The starting design was a 122-residue nanobody (VHH) modelled against a 3-hydroxyacyl-[acyl-carrier-protein] dehydratase from Mesonia, an enzyme of bacterial fatty acid synthesis.

Target sequence: MLLHQFTSLISEQKETNSLTSVLKINANHEIFEGHFPGQPVTPGVVLIQLFKEEAERFYSKSFKIEQTNQAKFLAVVNPQENNEIELQSVFLEKEDQIQLTGKALQKNNVVLKLKLILKPL

Starting sequence: QVQLVESGGGVVQAGGSLRLSCAASGSNFIAVTMAWYRQAPGNVRRLVAAIELEFGLTNYEDSVRGRFTISRDNAENTVSLQMNSLKPEDTAIYYCNVLYFDLDRGRFGRSWGQGTQVTVSS

Modelled complex:
Amino acid sequence: MLLHQFTSLISEQKETNSLTSVLKINANHEIFEGHFPGQPVTPGVVLIQLFKEEAERFYSKSFKIEQTNQAKFLAVVNPQENNEIELQSVFLEKEDQIQLTGKALQKNNVVLKLKLILKPL
Amino acid sequence: QVQLVESGGGVVQAGGSLRLSCAASGSNFIAVTMAWYRQAPGNVRRLVAAIELEFGLTNYEDSVRGRFTISRDNAENTVSLQMNSLKPEDTAIYYCNVLYFDLDRGRFGRSWGQGTQVTVSS
């Protein structure tokens, strides 16, 4: 895991080509001392890495992010205000790559939409 | 490692303006927060202004609020600090700082610029 103790898994629901997970964010993680003065802000790159880790858990193998497409950061994720986040991932397999379409939600509000191209290591 | 290139320092009369610039470069990283710190002789390095690069959130030291403006160019991984209404107490070495994510190592890192002198004469 690239981000030591940043999140813990609360629940997951696995389907044929999708995964829905609810994670608890550690609001005391050291990253929040530097990001951001005045209030904690979950970096968008962390959310992107969490989606890669969703794919790694779904497929039980390691991936690298080949491309990040259409990332839309719609709201700040402040874990002191709400430390739970839902990740919804839909997977499409294309030859040697996985296309992931993702949404992250807090209390039914979409905070991030993205598409990732993942390649097995 | 991410390298920072600072520019724009110099000598200016009180009440004048300067614009500092800082560009981050390196391989396979994402800049997350960029900031300016300053250090006057005999003092510790202190935060002047910071900008979070996804949403544009800013934070300013109270003594510069309303006079300094931090801005970003995410395509160039560059931040600027527009400094207006400069005072002699703004005299310091100004340092750029970046918090970045190393995509190869999967971890965060920090880099500092070498510093640029700003001198405000009475």
């Amino acid at each position: 895991m690239l981000l030591h103790q940043f999140t813990s898994l609360i629940s997951e629901q696995k389907e044929t080509n999708s995964l829905t997970s609810v994670l608890k964010i550690n609001a005391n993680h050291e990253i929040f001392e530097g990001h951001f003065p005045g209030q904690p802000v979950t970096p968008g790159v962390v959310l992107i890495q969490l989606f890669k880790e969703e794919a790694e858990r779904f497929y039980s193998k390691s991936f690298k992010i080949e491309q990040t497409n259409q990332a839309k950061f719609l709201a700040v994720v402040n874990p002191q205000e709400n430390n739970e986040i839902e990740l919804q991932s839909v997977f499409l397999e294309k030859e040697d790559q996985i296309q992931l379409t993702g949404k992250a939600l807090q209390k039914n509000n979409v905070v991030l939409k993205l598409k990732l191209i993942l390649k097995p290591l | 490692q991410v390298q920072l290139v600072e520019s724009g320092g110099g000598v200016v009369q009180a009440g004048g303006s300067l614009r500092l610039s800082c560009a981050a470069s390196g391989s396979n990283f994402i800049a997350v927060t960029m900031a300016w710190y300053r250090q006057a002789p005999g003092n510790v390095r202190r935060l002047v202004a910071a900008i979070e690069l996804e949403f544009g959130l800013t934070n300013y030291e109270d003594s510069v609020r309303g006079r300094f403006t931090i801005s970003r160019d995410n395509a160039e991984n560059t931040v600027s600090l527009q400094m207006n209404s400069l005072k002699p107490e703004d005299t310091a070495i100004y340092y750029c700082n970046v918090l970045y994510f190393d995509l190869d190592r999967g971890r965060f890192g920090r880099s500092w610029g070498q510093g640029t002198q700003v001198t405000v004469s009475s």

All structures and effects on binding were computed, not measured. Numbering runs sequentially along each chain and follows no antibody scheme.

The nanobody sat across the target loop carrying H35, F36 and P37. Binder T33, A50, E52, L57 and N59 gathered around target F36, and T33 also hydrogen-bonded to target H35. From CDR2, E54 hydrogen-bonded to the backbone of target G44, while F55 lay against target F73, A75 and V76. CDR1 residues I30 and V32, with CDR3 residues F101 and F108, covered a nonpolar patch formed by target I31, P43, V45 and V46. Each mutant was compared with the parent sequence, meaning the best design up to that point.

## E52F/L57E

The E52F/L57E variant was predicted to be a weaker binder than the parent sequence. In CDR2, E52 had rested against target H35 and F36, and L57 against F36. The mutant could not be placed reliably, so its contacts were unknown. A bulky ring at 52 may have crowded the loop, or a charge at 57 may have suited the aromatic surface poorly. Neither replacement was kept.

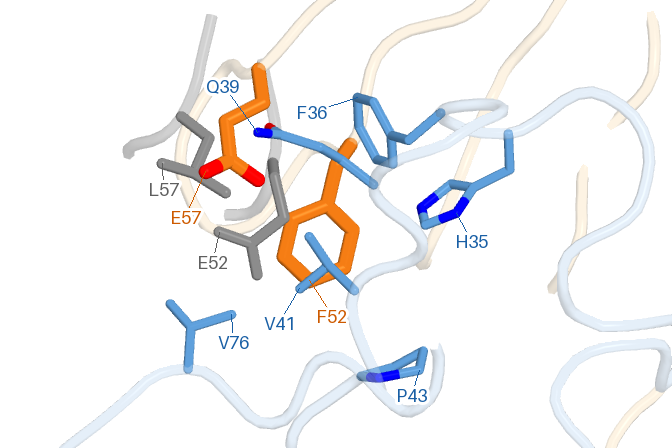
E52F/L57E near target H35, F36 and V41, with old side chains in gray, new ones in orange and target residues in blue. These views use one predicted model apiece and draw its polar contacts as dashes; the description keeps to bonds found in a majority of the models.

## E52M/E54F

The E52M/E54F mutant probably bound about as strongly as the parent, by the computed comparison. M52 kept the glutamate's contacts with target H35 and F36 and added V41. F54 lay against target G44 and F73 but could not make the hydrogen bond to the G44 backbone. Added nonpolar contact may have offset that loss. The parent sequence stayed as it was.

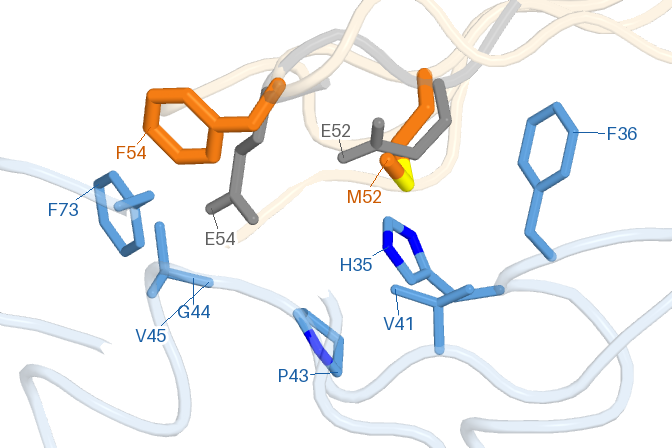
E52M/E54F beside target H35, F36, V41, G44 and F73.

## L57F

In silico, L57F was not expected to alter affinity for the target. Where leucine had reached only target F36, phenylalanine also extended to V41 and V76. Binder E52 gained a hydrogen bond to target H35 and binder F55 met target V41, while binder F108 lost target V45. The wider contact brought no clear benefit, and this mutant was not adopted.

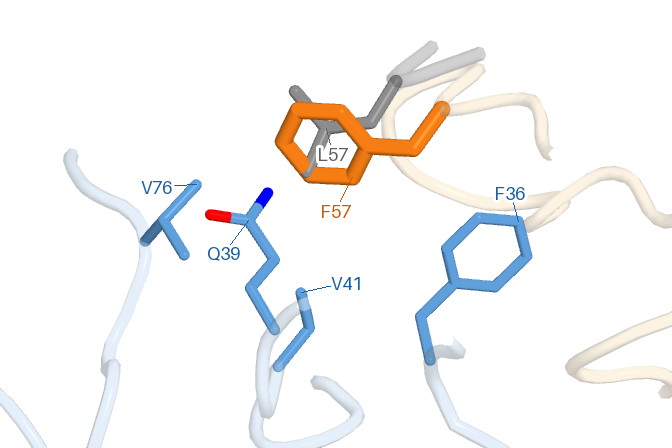
L57F among target F36, Q39, V41 and V76.

## L57F/G106A

Under L57F/G106A, predicted affinity for the target went up. F57 again bridged target F36, V41 and V76. In CDR3, G106 had only grazed target L2, and A106 was similarly marginal beside target L3 and Q49. The shifts seen with L57F alone recurred; in addition, binder T33 gained a hydrogen bond to the target G34 backbone and binder F55 lost target A75.

Since L57F alone had been neutral, G106A made the difference in this background. Its own contacts explained little, but alanine is less flexible than glycine and may have steadied CDR3. The double mutant became the parent sequence.

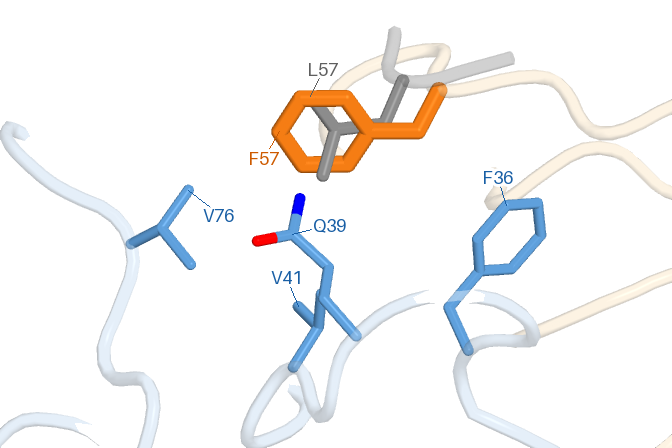
The L57F replacement of L57F/G106A, with target F36, Q39, V41 and V76.

## T33S/F108L

Modelled binding after T33S/F108L was, tentatively, unchanged. In CDR1, S33 kept the hydrogen bond to target H35 but lost threonine's bond to G34 and its contact with F36. In CDR3, L108 held target I31 but fell short of P43 and V46. Among other shifts, binder V32 met target P43 and binder E52 lost its hydrogen bond to target H35. The contacts did not explain why these losses cost so little. The parent was retained.

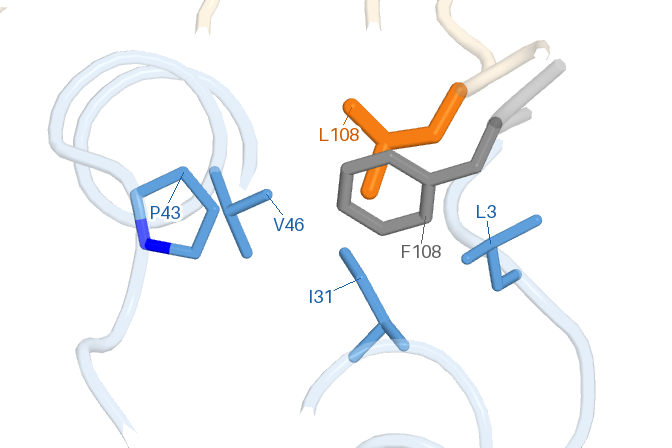
F108L beside target L3, I31, P43 and V46.

## F57I/A106S

When F57I/A106S was introduced, binding was predicted to weaken. I57 touched target F36 but no longer V41 or V76, and S106 merely brushed target Q49. The hydrogen bonds from binder T33 to target G34 and from binder E52 to target H35 also disappeared. The loss may have come from isoleucine's shorter reach, from serine's effect on CDR3, or from both. F57 and A106 stayed.

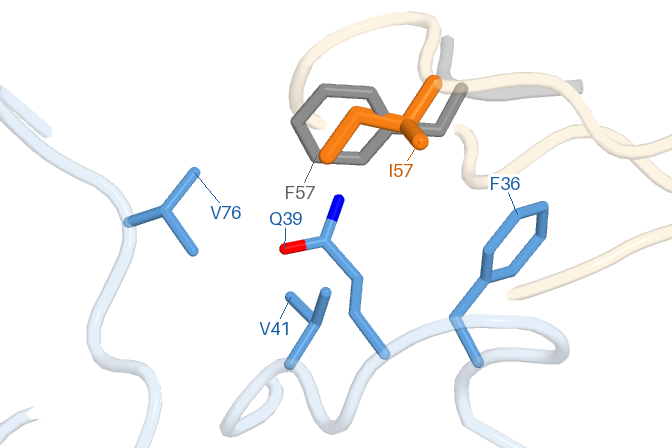
F57I with target F36, Q39, V41 and V76.

## T33P

The T33P variant was computed to be a stronger binder than the parent sequence. Threonine had hydrogen-bonded to target H35 and the G34 backbone, besides touching F36. Proline gave up those bonds and set its ring against H35 and F36. Binder F55 regained target A75 in place of V41, and binder F108 regained target V45, while target H35 lost its contact with binder V32 and its hydrogen bond with binder E52.

A compact, rigid ring may have suited the aromatic side chains of this loop and helped to shape CDR1, evidently outweighing the polar contacts. T33P was carried forward.

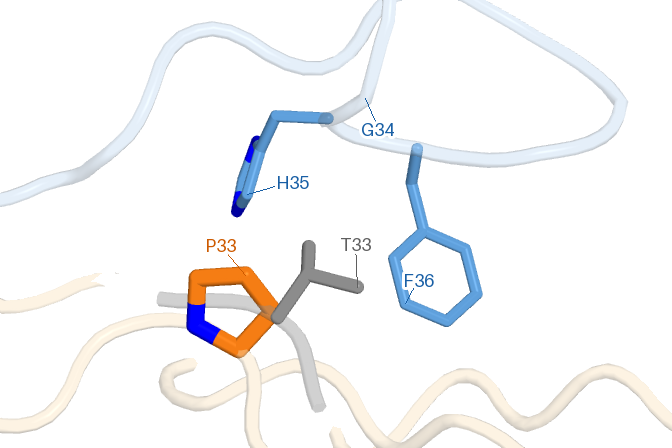
T33P next to target G34, H35 and F36.

## R107K

The R107K mutant probably bound as strongly as the parent, according to the prediction. This CDR3 arginine had only skimmed target M1 and L2, and lysine skimmed M1. A neutral result was consistent with keeping the charge at a position on the rim of the interface. R107 was left in place.

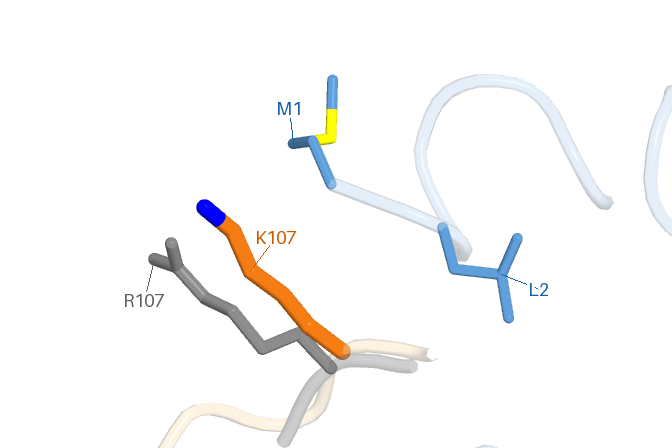
R107K near target M1 and L2.

## F55L

In silico, F55L was expected to lower affinity for the target. Leucine at this CDR2 position still met target F73 and V76 but lost A75. New contacts from binder V32 to target H35 and from binder F108 to target P43 did not compensate. Because leucine is also hydrophobic, the result suggested that this patch favored the broad, flat face of an aromatic ring. F55 was kept.

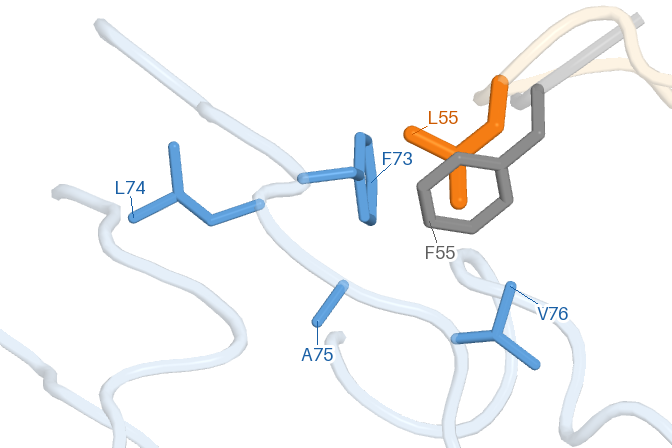
F55L against target F73, L74, A75 and V76.

## F55D/T58I

Under F55D/T58I, predicted affinity went down sharply. F55 had covered target F73, A75 and V76, whereas its CDR2 neighbor T58 had scarcely reached target F36. No dependable binding arrangement emerged for the mutant. Putting a small, charged side chain against a nonpolar patch was the likelier cause, although T58I was not tested separately. The pair was dropped.

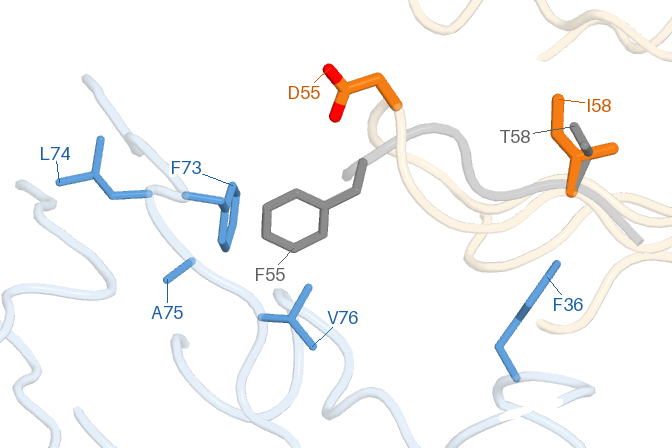
F55D/T58I laid onto the parent's pose, with target F36, F73, A75 and V76.

## I51M/E54V

Computed binding after I51M/E54V was, tentatively, much reduced. In CDR2, M51 had only the faint contact with target F36 that isoleucine had made. V54 kept target F73 but lost both the hydrogen bond and the packing at G44. Binder F57 gained target Q39, and binder N59 lost target P37.

The hydrogen bond had also been absent in the neutral E52M/E54F mutant, so its loss alone was an unconvincing explanation. Leaving target G44 uncovered, or disturbing CDR2 at position 51, may have mattered more. The parent sequence was unchanged.

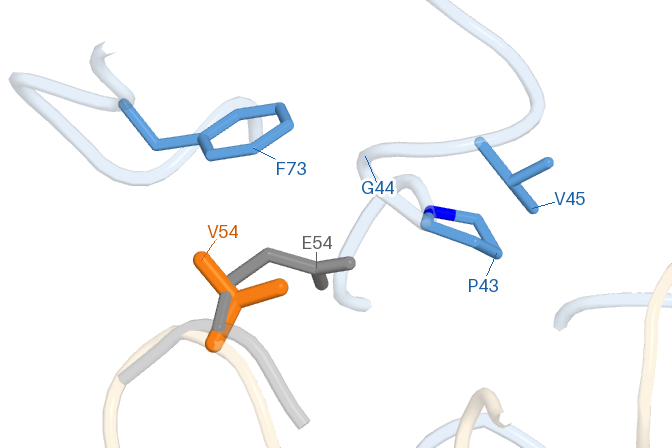
E54V beside target P43, G44, V45 and F73.

## I51L

With I51L introduced into the binder, binding was predicted to weaken greatly. Leucine, like isoleucine, hardly reached target F36. Binder V32 and E52 recovered their earlier interactions with target H35, and binder F55 traded target A75 for V41, none of which accounted for so large a drop. Position 51 usually faces into a nanobody's own fold, so isoleucine's shape may have supported CDR2. That reading also fitted the mutant containing I51M. I51 remained.

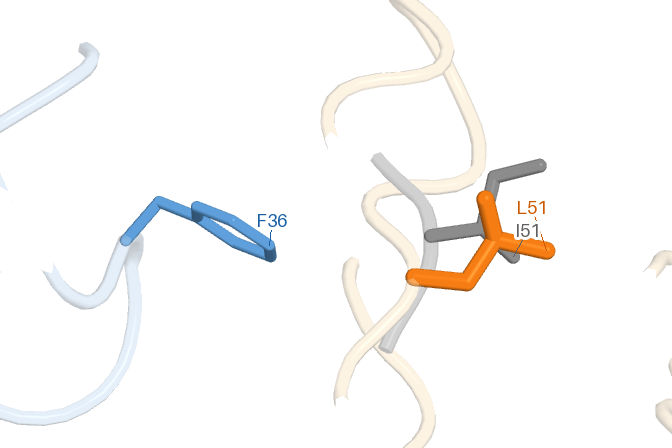
I51L with target F36.

## F55P

The F55P variant was modelled as a far weaker binder than the parent sequence. Its position on the target was too uncertain for contacts to be read. Proline removed the aromatic ring that had covered target F73, A75 and V76, and its restricted backbone may also have distorted the CDR2 turn. The replacement was discarded.

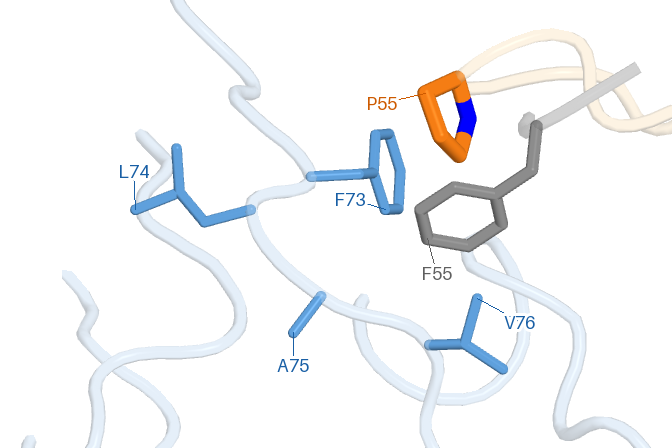
F55P near target F73, L74, A75 and V76.

## I30T/V32I

The I30T/V32I mutant probably bound more strongly, going by the calculation. In CDR1, T30 preserved isoleucine's contact with target V45. V32 had touched only target P43 in the parent, while the larger I32 spanned H35, P43 and V45. Binder F108 exchanged target V45 for H29. The extra carbon at 32 plausibly filled space between the target's loop and helix, but neither replacement was tried alone. Both entered the parent sequence.

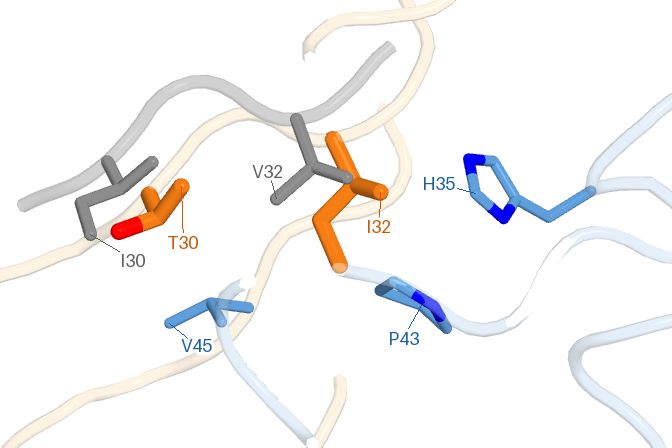
I30T/V32I beside target H35, P43 and V45.

## F55I/R110H

In silico, F55I/R110H was expected to lower affinity substantially. Of phenylalanine's contacts with target F73, A75 and V76, I55 retained only a trace at V76. Its neighbors also loosened: binder E54 no longer nestled against target G44 and F73, and binder F57 lost target V76. In CDR3, R110 had lightly touched target E30 and I31, whereas H110 made no persistent contact; binder F101 gained target V46.

The losses clustered around position 55, which suggested a poor fit for branched isoleucine without excluding a contribution from R110H. Neither replacement was retained.

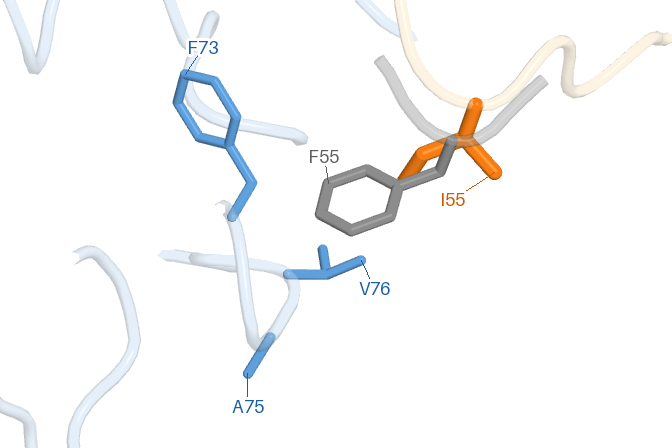
F55I with target F73, A75 and V76.

## A50Y

Under A50Y, modelled affinity fell steeply. Tyrosine contacted target F36, as alanine had, but binder F57 lost target F36 and V41, and binder E52 lost target H35. Binder L99 picked up target H35 without making up the difference. The small alanine at the base of CDR2 probably left room for the target's F36 ring, whereas tyrosine crowded out neighboring contacts. A50 stayed.

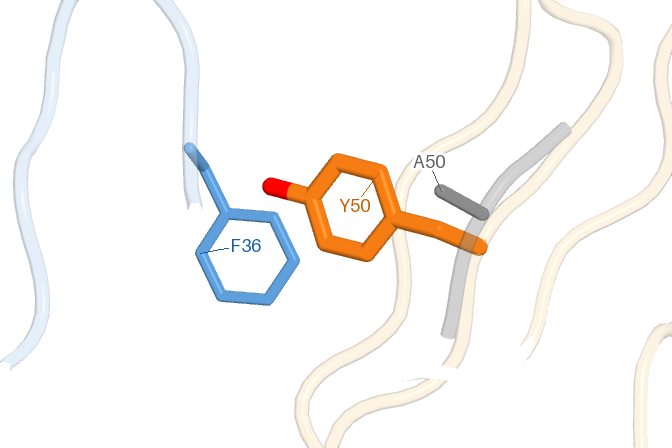
A50Y next to target F36.

## E52S

Predicted binding after E52S was, tentatively, about the same. Glutamate had rested against target H35 and F36; serine hydrogen-bonded to H35 and still met F36. Binder F55 gained target H35 and V41 while losing A75, binder P33 lost target F36, and binder E54 lost target F73. These changes appeared to balance, suggesting that position 52 did not need a negative charge. The parent sequence was kept.

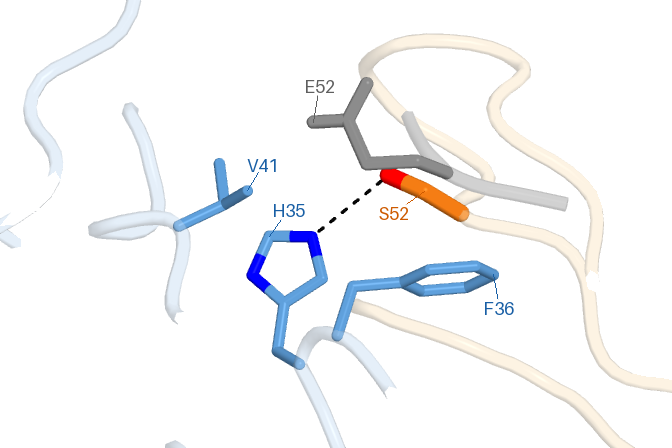
E52S beside target H35, F36 and V41.

## The resulting design

The best design overall was I30T/V32I/T33P/L57F/G106A. It was predicted to bind far more strongly than the starting design, and its interface was modelled with confidence.

Final sequence: QVQLVESGGGVVQAGGSLRLSCAASGSNFTAIPMAWYRQAPGNVRRLVAAIELEFGFTNYEDSVRGRFTISRDNAENTVSLQMNSLKPEDTAIYYCNVLYFDLDRARFGRSWGQGTQVTVSS

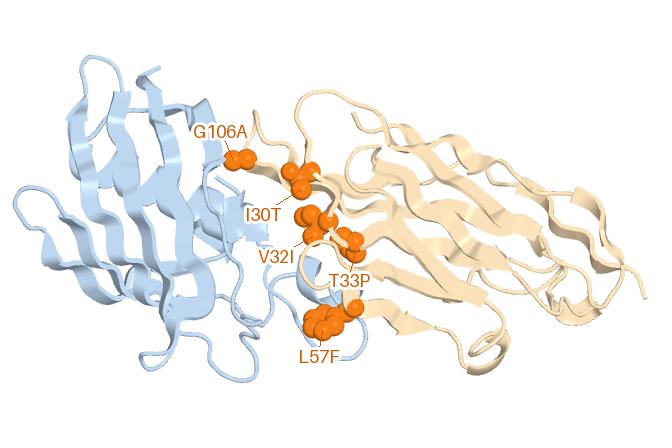
The whole final complex, with the target in pale blue, the binder in pale orange and side chains that differ from the start as orange spheres.

## What the target favored

The predictions favored close, largely nonpolar packing around target H35 and F36 and across the adjoining hydrophobic patches. In CDR2, that meant an aromatic F55 over target F73, A75 and V76, and a small A50 beside target F36. F57 bridged target F36, V41 and V76, although a gain appeared only when A106 accompanied it in CDR3. In CDR1, the preferred residues were a rigid P33 against target H35 and F36, and the T30/I32 pair toward target P43 and V45. Binder E54 at the target G44 backbone, N59 at target F36 and P37, and the CDR3 rings F101 and F108 completed the interface.

There was more latitude at binder positions 52 and 107, and F54 and L108 were each tolerated within a double mutant. The predictions argued against giving up the aromatic ring at 55, adding bulk at 50, or changing I51, despite its minimal contact with the target. Glutamate or isoleucine at 57 and valine at 54 also warranted caution, though each was seen only alongside another replacement.